Mutating a minibinder against an HsdR N-terminal domain-containing protein

The target, a type I restriction enzyme HsdR N-terminal domain-containing protein from Saprospiraceae: MPLVFDLLPFARQLDFKYVNGEQRLFDLTRKTYLKVSPEEIVRQSLILKLVNDFSFPISRMKSEYEIYNNQLVKRIDLLIYNRKGMPLMIIETKAPSIKLNQKAIDQVVFYNNVIFAPWLMVANGSEALLASIDFETGKTTEFFEFPNNLNKL

The starting binder, 90 residues long: SLEEKIKKAVEALKKLIEAVLNGASAEEIKKAILDFFKAQKGVPDEDVDFNGVTEKDIRFIVDQANFAMQGKNDEESREKLKRILEILNQ

The two are predicted to dock like this:
């Protein structure tokens, strides 16, 4: 069952502007204005939540991290790093209309075969699926509450 | 001791860089990454910088290892890895 993970308050704080009559959205990680999309709104809202609620620095975040799995290029929406320079969490964002299920988190587990992040998350702006992986035992643990100590992990 | 834990982490990091530079297999690079992760676990966060090699440099090394596991490499990144390895060998 997904946990409640409401990004709406942060969506209201996003930096939008018009460029040549088209609405653009500021990307905090790349310091540039991007084309607006439902998924991008969720992603930028999540970045704001990480900064504001967890004091997580933008400098330890990477958007659209490329991986190559069987010669297919995939992009992880957001990868965050711990204070030691290692991957901490892979985050996949979905449009608000997309219902989250176990297949979404299983897909992120598959991508993690080349990243080795101990935390995995899928979020759609109102709910999230959250899991951790212990690489020594191979065990995956699903979480129904967001860890308040994320920045200290 | 803390100094022994730092030495182990530095040696694991050197081996990871060498595996990438020597074109080691994906399995060998994966092992080197996990070995470094285990060694670094024993080093407190405030001691993460190794002889002038910073958290940002470590992030770069791990990213390059992940790209190398996927068959991706470029010359500019290789030169930076060589410079970091030279620092670690001092």
């Amino acid at each position: 069952m997904p946990l409640v993970f409401d990004l709406l308050p942060f969506a209201r704080q996003l930096d939008f502007k018009y460029v040549n009559g088209e609405q653009r959205l500021f990307d905090l990680t790349r310091k540039t204005y991007l084309k607006v999309s439902p998924e991008e709104i969720v992603r930028q809202s999540l970045i704001l939540k990480l900064v504001n609620d967890f004091s997580f620095p933008i400098s330890r975040m990477k958007s659209e991290y490329e991986i190559y799995n069987n010669q297919l290029v995939k992009r992880i929406d957001l990868l965050i790093y711990n204070r030691k320079g290692m991957p901490l969490m892979i985050i996949e964002t979905k449009a608000p209309s997309i219902k989250l299920n176990q297949k979404a988190i299983d897909q992120v587990v598959f991508y993690n075969n080349v990243i080795f992040a101990p935390w995995l998350m899928v979020a759609n702006g109102s709910e999230a699926l959250l899991a951790s992986i212990d690489f020594e035992t191979g065990k995956t643990t699903e979480f129904f509450e967001f860890p308040n100590n994320l920045n200290k992990l | 001791s803390l100094e022994e834990k730092i030495k182990k982490a530095v040696e694991a990091l050197k081996k990871l860089i060498e595996a990438v530079l020597n074109g080691a297999s994906a399995e060998e690079i994966k092992k080197a990454i996990l070995d470094f992760f285990k060694a670094q676990k024993g080093v407190p966060d405030e001691d993460v910088d190794f002889n002038g090699v910073t958290e940002k440099d470590i992030r770069f090394i791990v990213d390059q290892a992940n790209f190398a596991m996927q068959g991706k490499n470029d010359e500019e990144s290789r030169e930076k890895l060589k410079r970091i390895l030279e620092i670690l060998n001092q």

The site on the target includes a loop from Arg83 to Pro87, a strand bearing Tyr65, Ile67 and Tyr68, the nearby Tyr81, and a hydrophobic patch around Val114 and Phe116. The binder meets it with its second and third helices and adjoining loops. All structures and binding outcomes here are computational estimates, and none has been measured. Each mutant is built on and compared with the best design so far, called the reference. Mutations are always in the binder.

When Phe37Arg is introduced, the predicted complex is much tighter, and this mutant becomes the reference. Phe37, in helix 2, only packs against the target's Met86. Arginine keeps that contact and adds hydrogen bonds to the backbone of target Pro87 and Phe116. A long side chain with a polar tip can do both jobs, which probably outweighs the loss of the bond from binder Asn66 to the target's Val114 backbone.

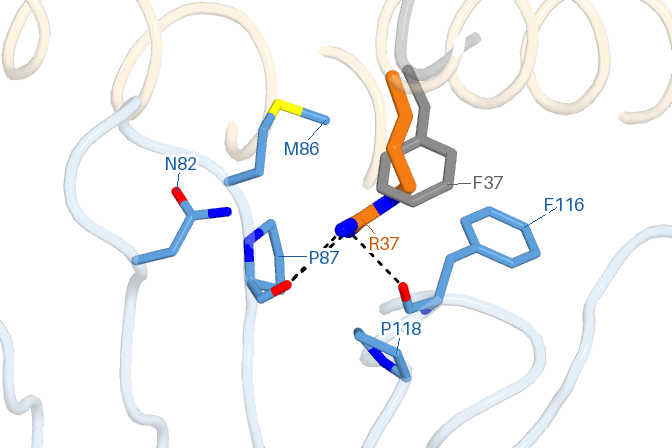
Phe37Arg near target Met86, Pro87 and Phe116, with the old side chain gray, the new one orange and the target's residues blue. Only one of the repeated predictions is pictured each time, with dashes for its possible hydrogen bonds; the description keeps to bonds found in a majority of the models.

In a word, the prediction for Asp63Asn is neutral, so the reference stands. Asp63, in helix 3, hydrogen-bonds to the target's Tyr65 and Tyr81. Asparagine keeps both bonds while losing the packing on Tyr65, suggesting that these tyrosines need a polar partner but not a charged one.

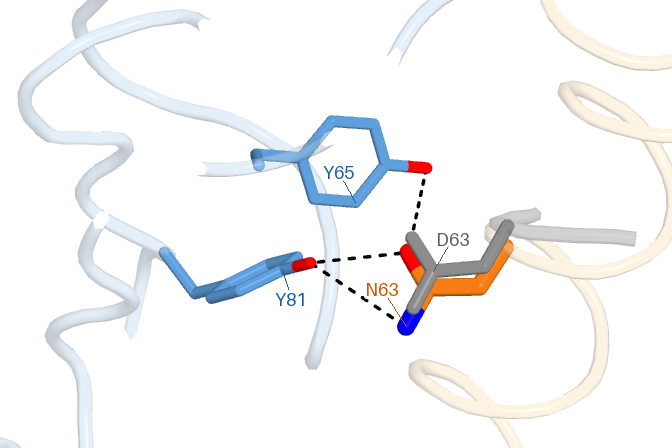
Asp63Asn with target Tyr65 and Tyr81.

The Ile33Phe mutant parallels the reference in modelled binding and is not kept. Ile33, in helix 2, rests on the target's Phe116, and the larger ring also reaches Met86 and Pro87. There is evidently room for it, but the extra contact brings no clear benefit.

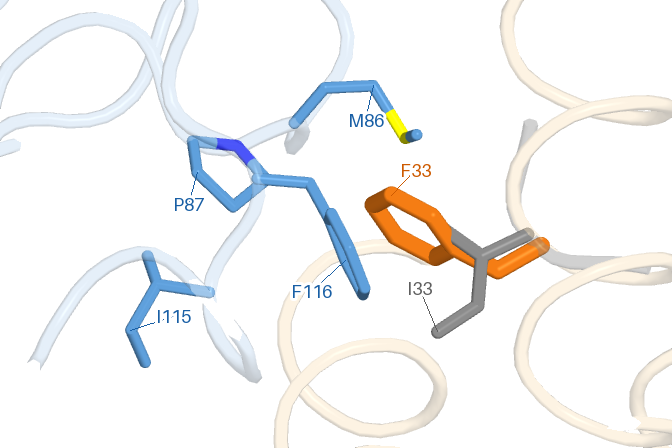
Ile33Phe with target Met86, Pro87 and Phe116.

Carrying Gln40Arg, the binder is expected to attach less firmly, and the mutation is dropped. Gln40, near the end of helix 2, hydrogen-bonds with the target's Lys84, both through its own backbone and to the lysine's. Arginine loses these bonds and puts a positive charge beside another. Binder Val43, Val48 and Glu55 also lose their hold on Lys84, so repulsion may be unsettling this whole corner.

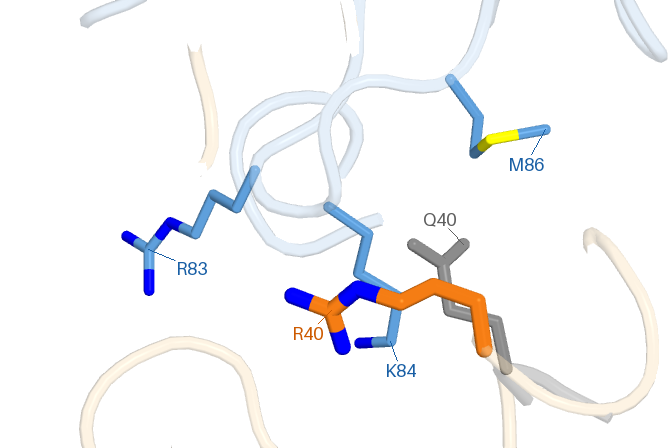
Gln40Arg with target Arg83, Lys84 and Met86.

Lys41Leu + Val48Leu is predicted to bind less well than the reference and is set aside. Position 41, in helix 2, only grazes the target's Lys84 before and after, while position 48, in the following loop, packs against it either way. The contacts do not explain the decline, and neither mutation can be singled out.

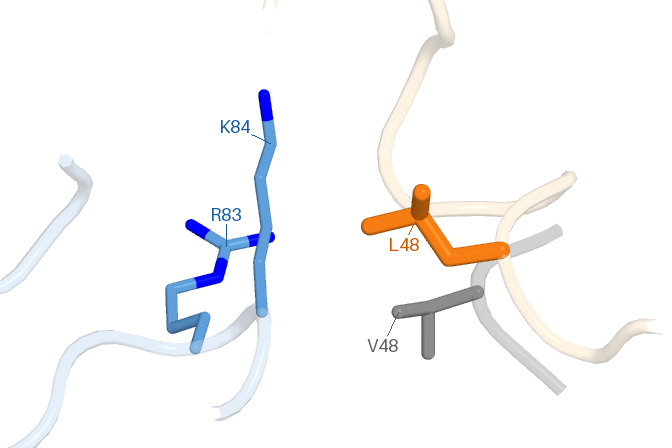
Val48Leu with target Arg83 and Lys84.

With Arg59Asn, the modelled complex is about as tight as before, and the reference stays. Arg59, in helix 3, hydrogen-bonds to the backbone of the target's Ser59 and lies against Tyr81 and Gly85. Asparagine keeps the Tyr81 contact and bonds to the Gly85 backbone instead. Binder Lys56 takes over the Ser59 bond, and binder Glu55 and Asp63 form salt bridges with target Arg60 and Lys62, perhaps compensating for the shorter side chain.

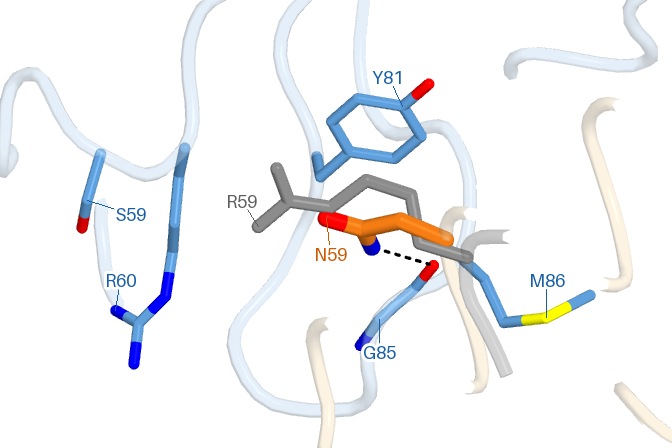
Arg59Asn with target Ser59, Arg60, Tyr81 and Gly85.

The computed verdict on Glu55Phe is worse, so Glu55 stays. This helix 3 glutamate packs on the target's Lys84, whereas phenylalanine spreads across Arg83, Lys84 and Gly85. Despite touching more, the ring removes a negative charge beside two basic residues, a plausible reason for the setback.

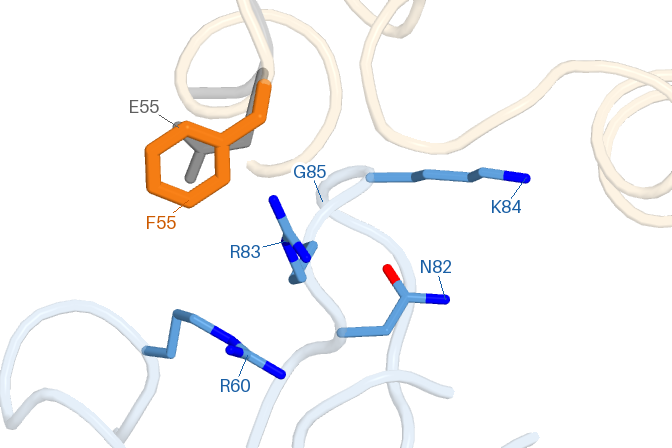
Glu55Phe with target Arg83, Lys84 and Gly85.

The Val48Trp + Ile58Asn mutant underperforms the reference in predicted binding and is discarded. Tryptophan packs on the target's Lys84, as valine does. In helix 3, position 58 trades packing on target Gly85 for a hydrogen bond to the Lys84 backbone. Either the added bulk or the loss of a hydrophobic side chain could be responsible.

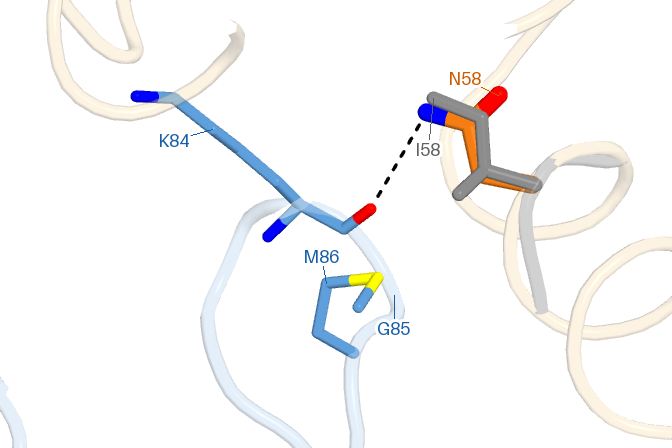
Ile58Asn with target Lys84, Gly85 and Met86.

With Ile33Asn + Lys72Met, the binder is predicted to hold less firmly, and neither mutation is kept. Position 33 still touches the target's Phe116, and position 72, in the loop after helix 3, still touches Tyr68. A polar amide may suit the Phe116 ring less well than isoleucine or phenylalanine does, but the lysine's removal could also be the cause.

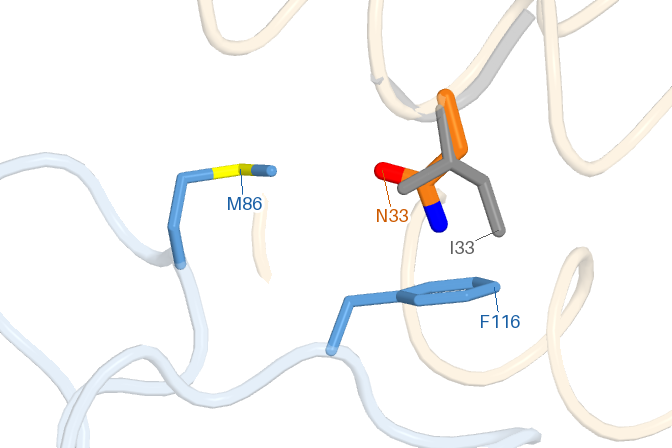
Ile33Asn with target Met86 and Phe116.

Arg37Gln is expected to bind about as well as the reference, which keeps its arginine. Glutamine still packs on the target's Met86 and hydrogen-bonds to the Phe116 backbone, losing the bond to Pro87. The advantage over the original phenylalanine therefore seems to come from reaching the backbone with a hydrogen-bond donor, with no need for a positive charge.

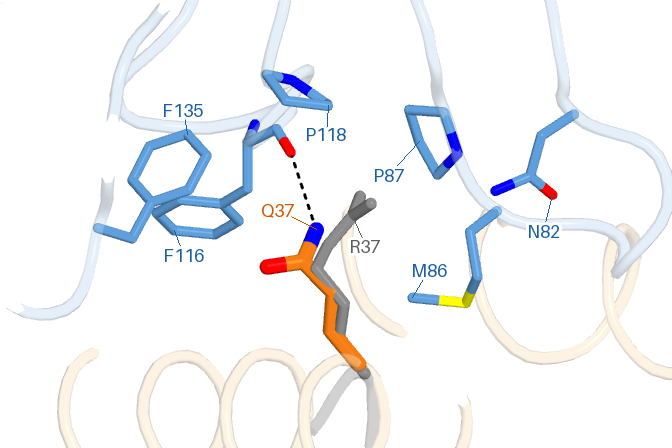
Arg37Gln with target Met86, Pro87 and Phe116.

Introducing Asn66Ser makes the predicted complex tighter, and this mutant is the new reference. Asn66, in helix 3, packs on the target's Val114 and Ile115 but has lacked its backbone hydrogen bond since Phe37Arg. Serine gives up the packing and restores the bond to Val114, while binder Met69 also loses contact with that valine. A short hydroxyl side chain seems to fit this spacing better than the amide.

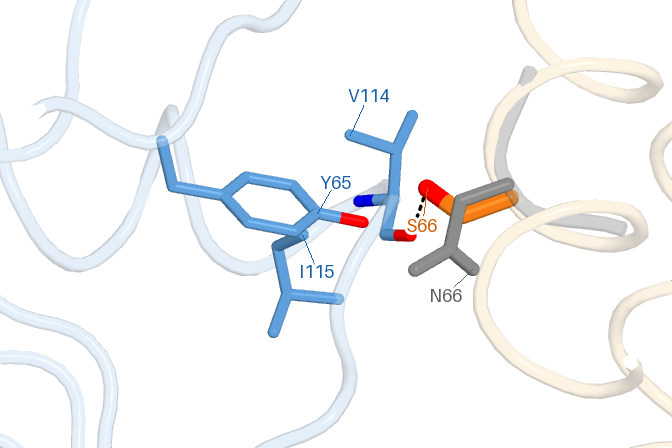
Asn66Ser with target Val114 and Ile115.

Lys30Glu, by prediction, comes out neutral and is not adopted. Both side chains pack against the target's Phe116 from helix 2. Since reversing the charge matters so little, the contact probably relies on the carbon stem that the two share.

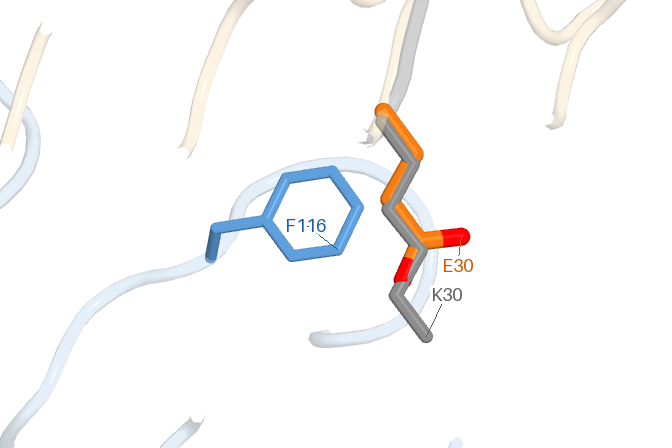
Lys30Glu with target Phe116.

The Phe67Tyr mutant matches the reference in computed binding, so Phe67 remains. Either ring, projecting from helix 3, lies against the target's Tyr65 and Tyr68. The added hydroxyl finds no hydrogen-bond partner on the target, consistent with the ring doing the work.

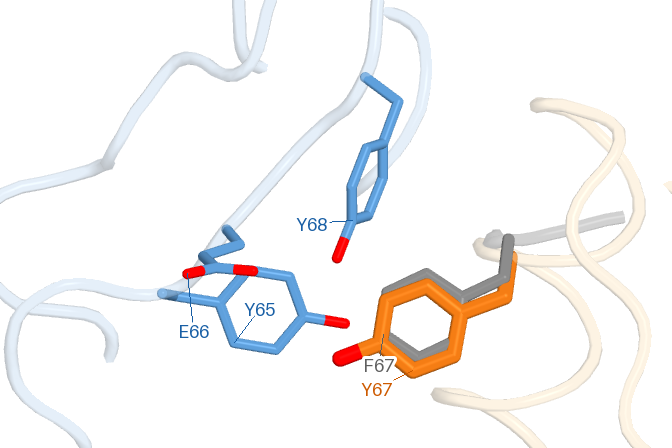
Phe67Tyr with target Tyr65 and Tyr68.

Carrying Phe36Asp, the binder is expected to attach about as firmly, and the reference is unchanged. Phe36, in helix 2, packs on the target's Met86, which aspartate hardly reaches. Binder Gln40 also loses its packing on target Lys84 and its bond to that residue's backbone. The contacts do not explain why these losses cost so little.

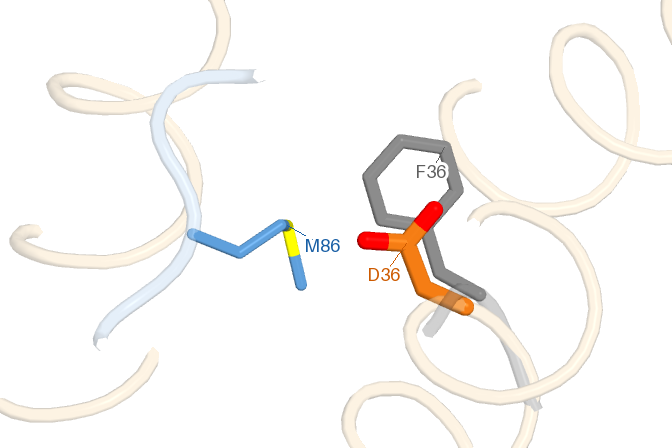
Phe36Asp with target Met86.

Arg59Asn, now tried alongside Ser66, is predicted to bind less well than the reference and is rejected. Again the bond to the target's Ser59 backbone gives way to one with Gly85, and the salt bridges to target Arg60 and Lys62 appear. This time binder Lys56 does not pick up the Ser59 bond, which may account for the difference. A mutation tolerated in one background need not be tolerated in another.

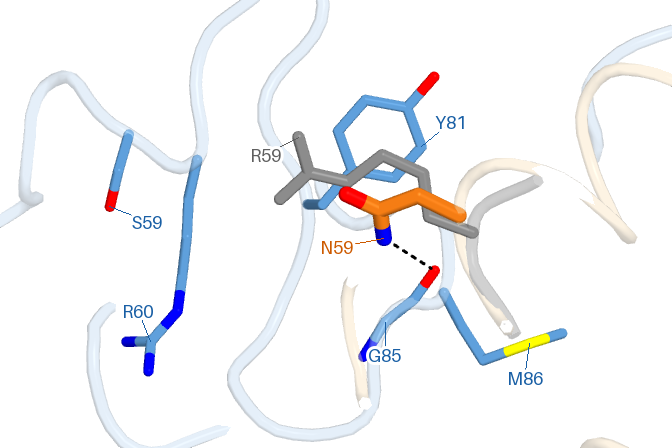
Arg59Asn with target Ser59, Arg60, Tyr81 and Gly85.

When Gln40Leu + Gly42Ala is introduced, the modelled complex is tighter, and the pair passes into the reference. Leu40 cannot make glutamine's side-chain hydrogen bond, but it keeps the bond from its own backbone to the target's Lys84 and packs on both Lys84 and Met86. The backbone of binder Lys41 gains a bond to Lys84, while binder Asp45 loses its salt bridge with target Arg83. Position 42 makes no lasting target contact as either residue, though alanine may steady the end of helix 2. The credit cannot be divided between the two mutations.

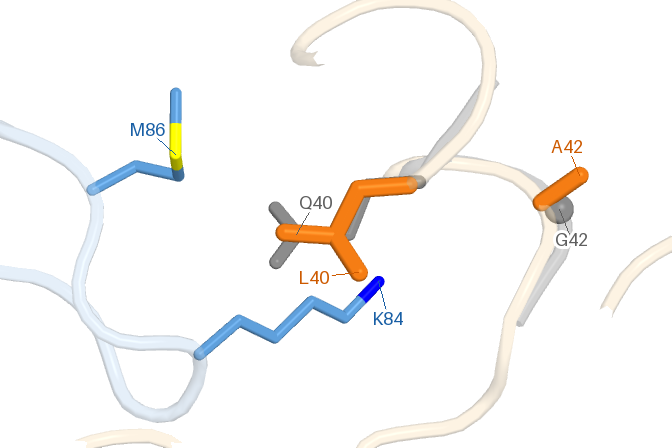
Gln40Leu + Gly42Ala with target Lys84 and Met86.

For Lys38Tyr + Pro44Lys, the one-word prediction is worse, and the reference holds. Tyrosine at 38, in helix 2, gives up a salt bridge with the target's Glu136 and finds no stable replacement. In the loop, Pro44 only brushes target Lys84, whereas Lys44 bonds to it through its own backbone. Binder Asp45 regains its bridge to target Arg83, but binder Lys41 and Val48 lose their Lys84 contacts. The missing Glu136 bridge or a loop loosened without proline could each explain the result.

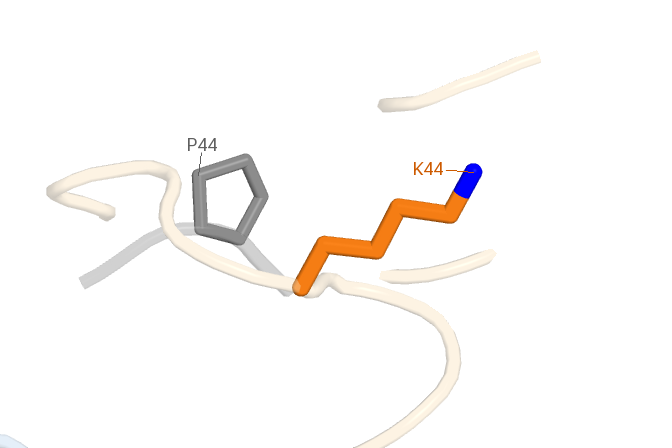
Pro44Lys, with the old binder laid onto the new pose and no target residue close enough to be drawn.

The best design overall carries Phe37Arg + Gln40Leu + Gly42Ala + Asn66Ser. It is predicted to bind far better than the starting design, with a confidently modelled interface.

Its sequence: SLEEKIKKAVEALKKLIEAVLNGASAEEIKKAILDFRKALKAVPDEDVDFNGVTEKDIRFIVDQASFAMQGKNDEESREKLKRILEILNQ

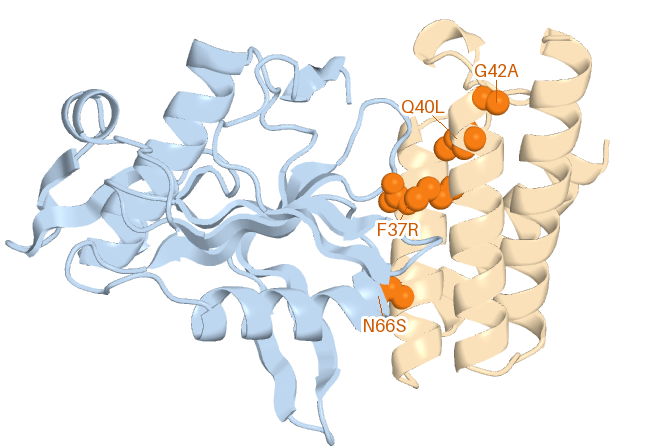
The whole final complex, with the target pale blue, the binder pale orange and the side chains that differ from the start as orange spheres.

The predictions favor a binder that hydrogen-bonds to this target's exposed backbone while covering the hydrophobic side chains beside it. Binder position 37 matters most, and wants a long donor, arginine or glutamine, that lies across target Met86 and reaches the Phe116 backbone. At 66, a small serine bonded to the target's Val114 backbone is favored. Leucine at 40, tested only with alanine at 42, covers target Lys84 and Met86, while the binder's backbone at 40, 41 and 43 holds Lys84.

Around these anchors, the models favor keeping Glu55 beside the target's basic loop and Arg59 reaching the target's Ser59 backbone. Position 63 accepts aspartate or asparagine against target Tyr65 and Tyr81, position 67 accepts phenylalanine or tyrosine, and position 33 accepts isoleucine or phenylalanine against target Phe116. Positions 30 and 36 tolerate even an acidic replacement.

The predictions disfavor arginine at 40, next to target Lys84, and an aromatic ring in place of Glu55. With less certainty, because they come from paired mutations, they also argue against enlarging binder Val48, putting asparagine at 33 or 58, and giving up Lys38 or Pro44. Touching more of this target is not enough on its own: the favored side chains match the chemistry of the surface they meet.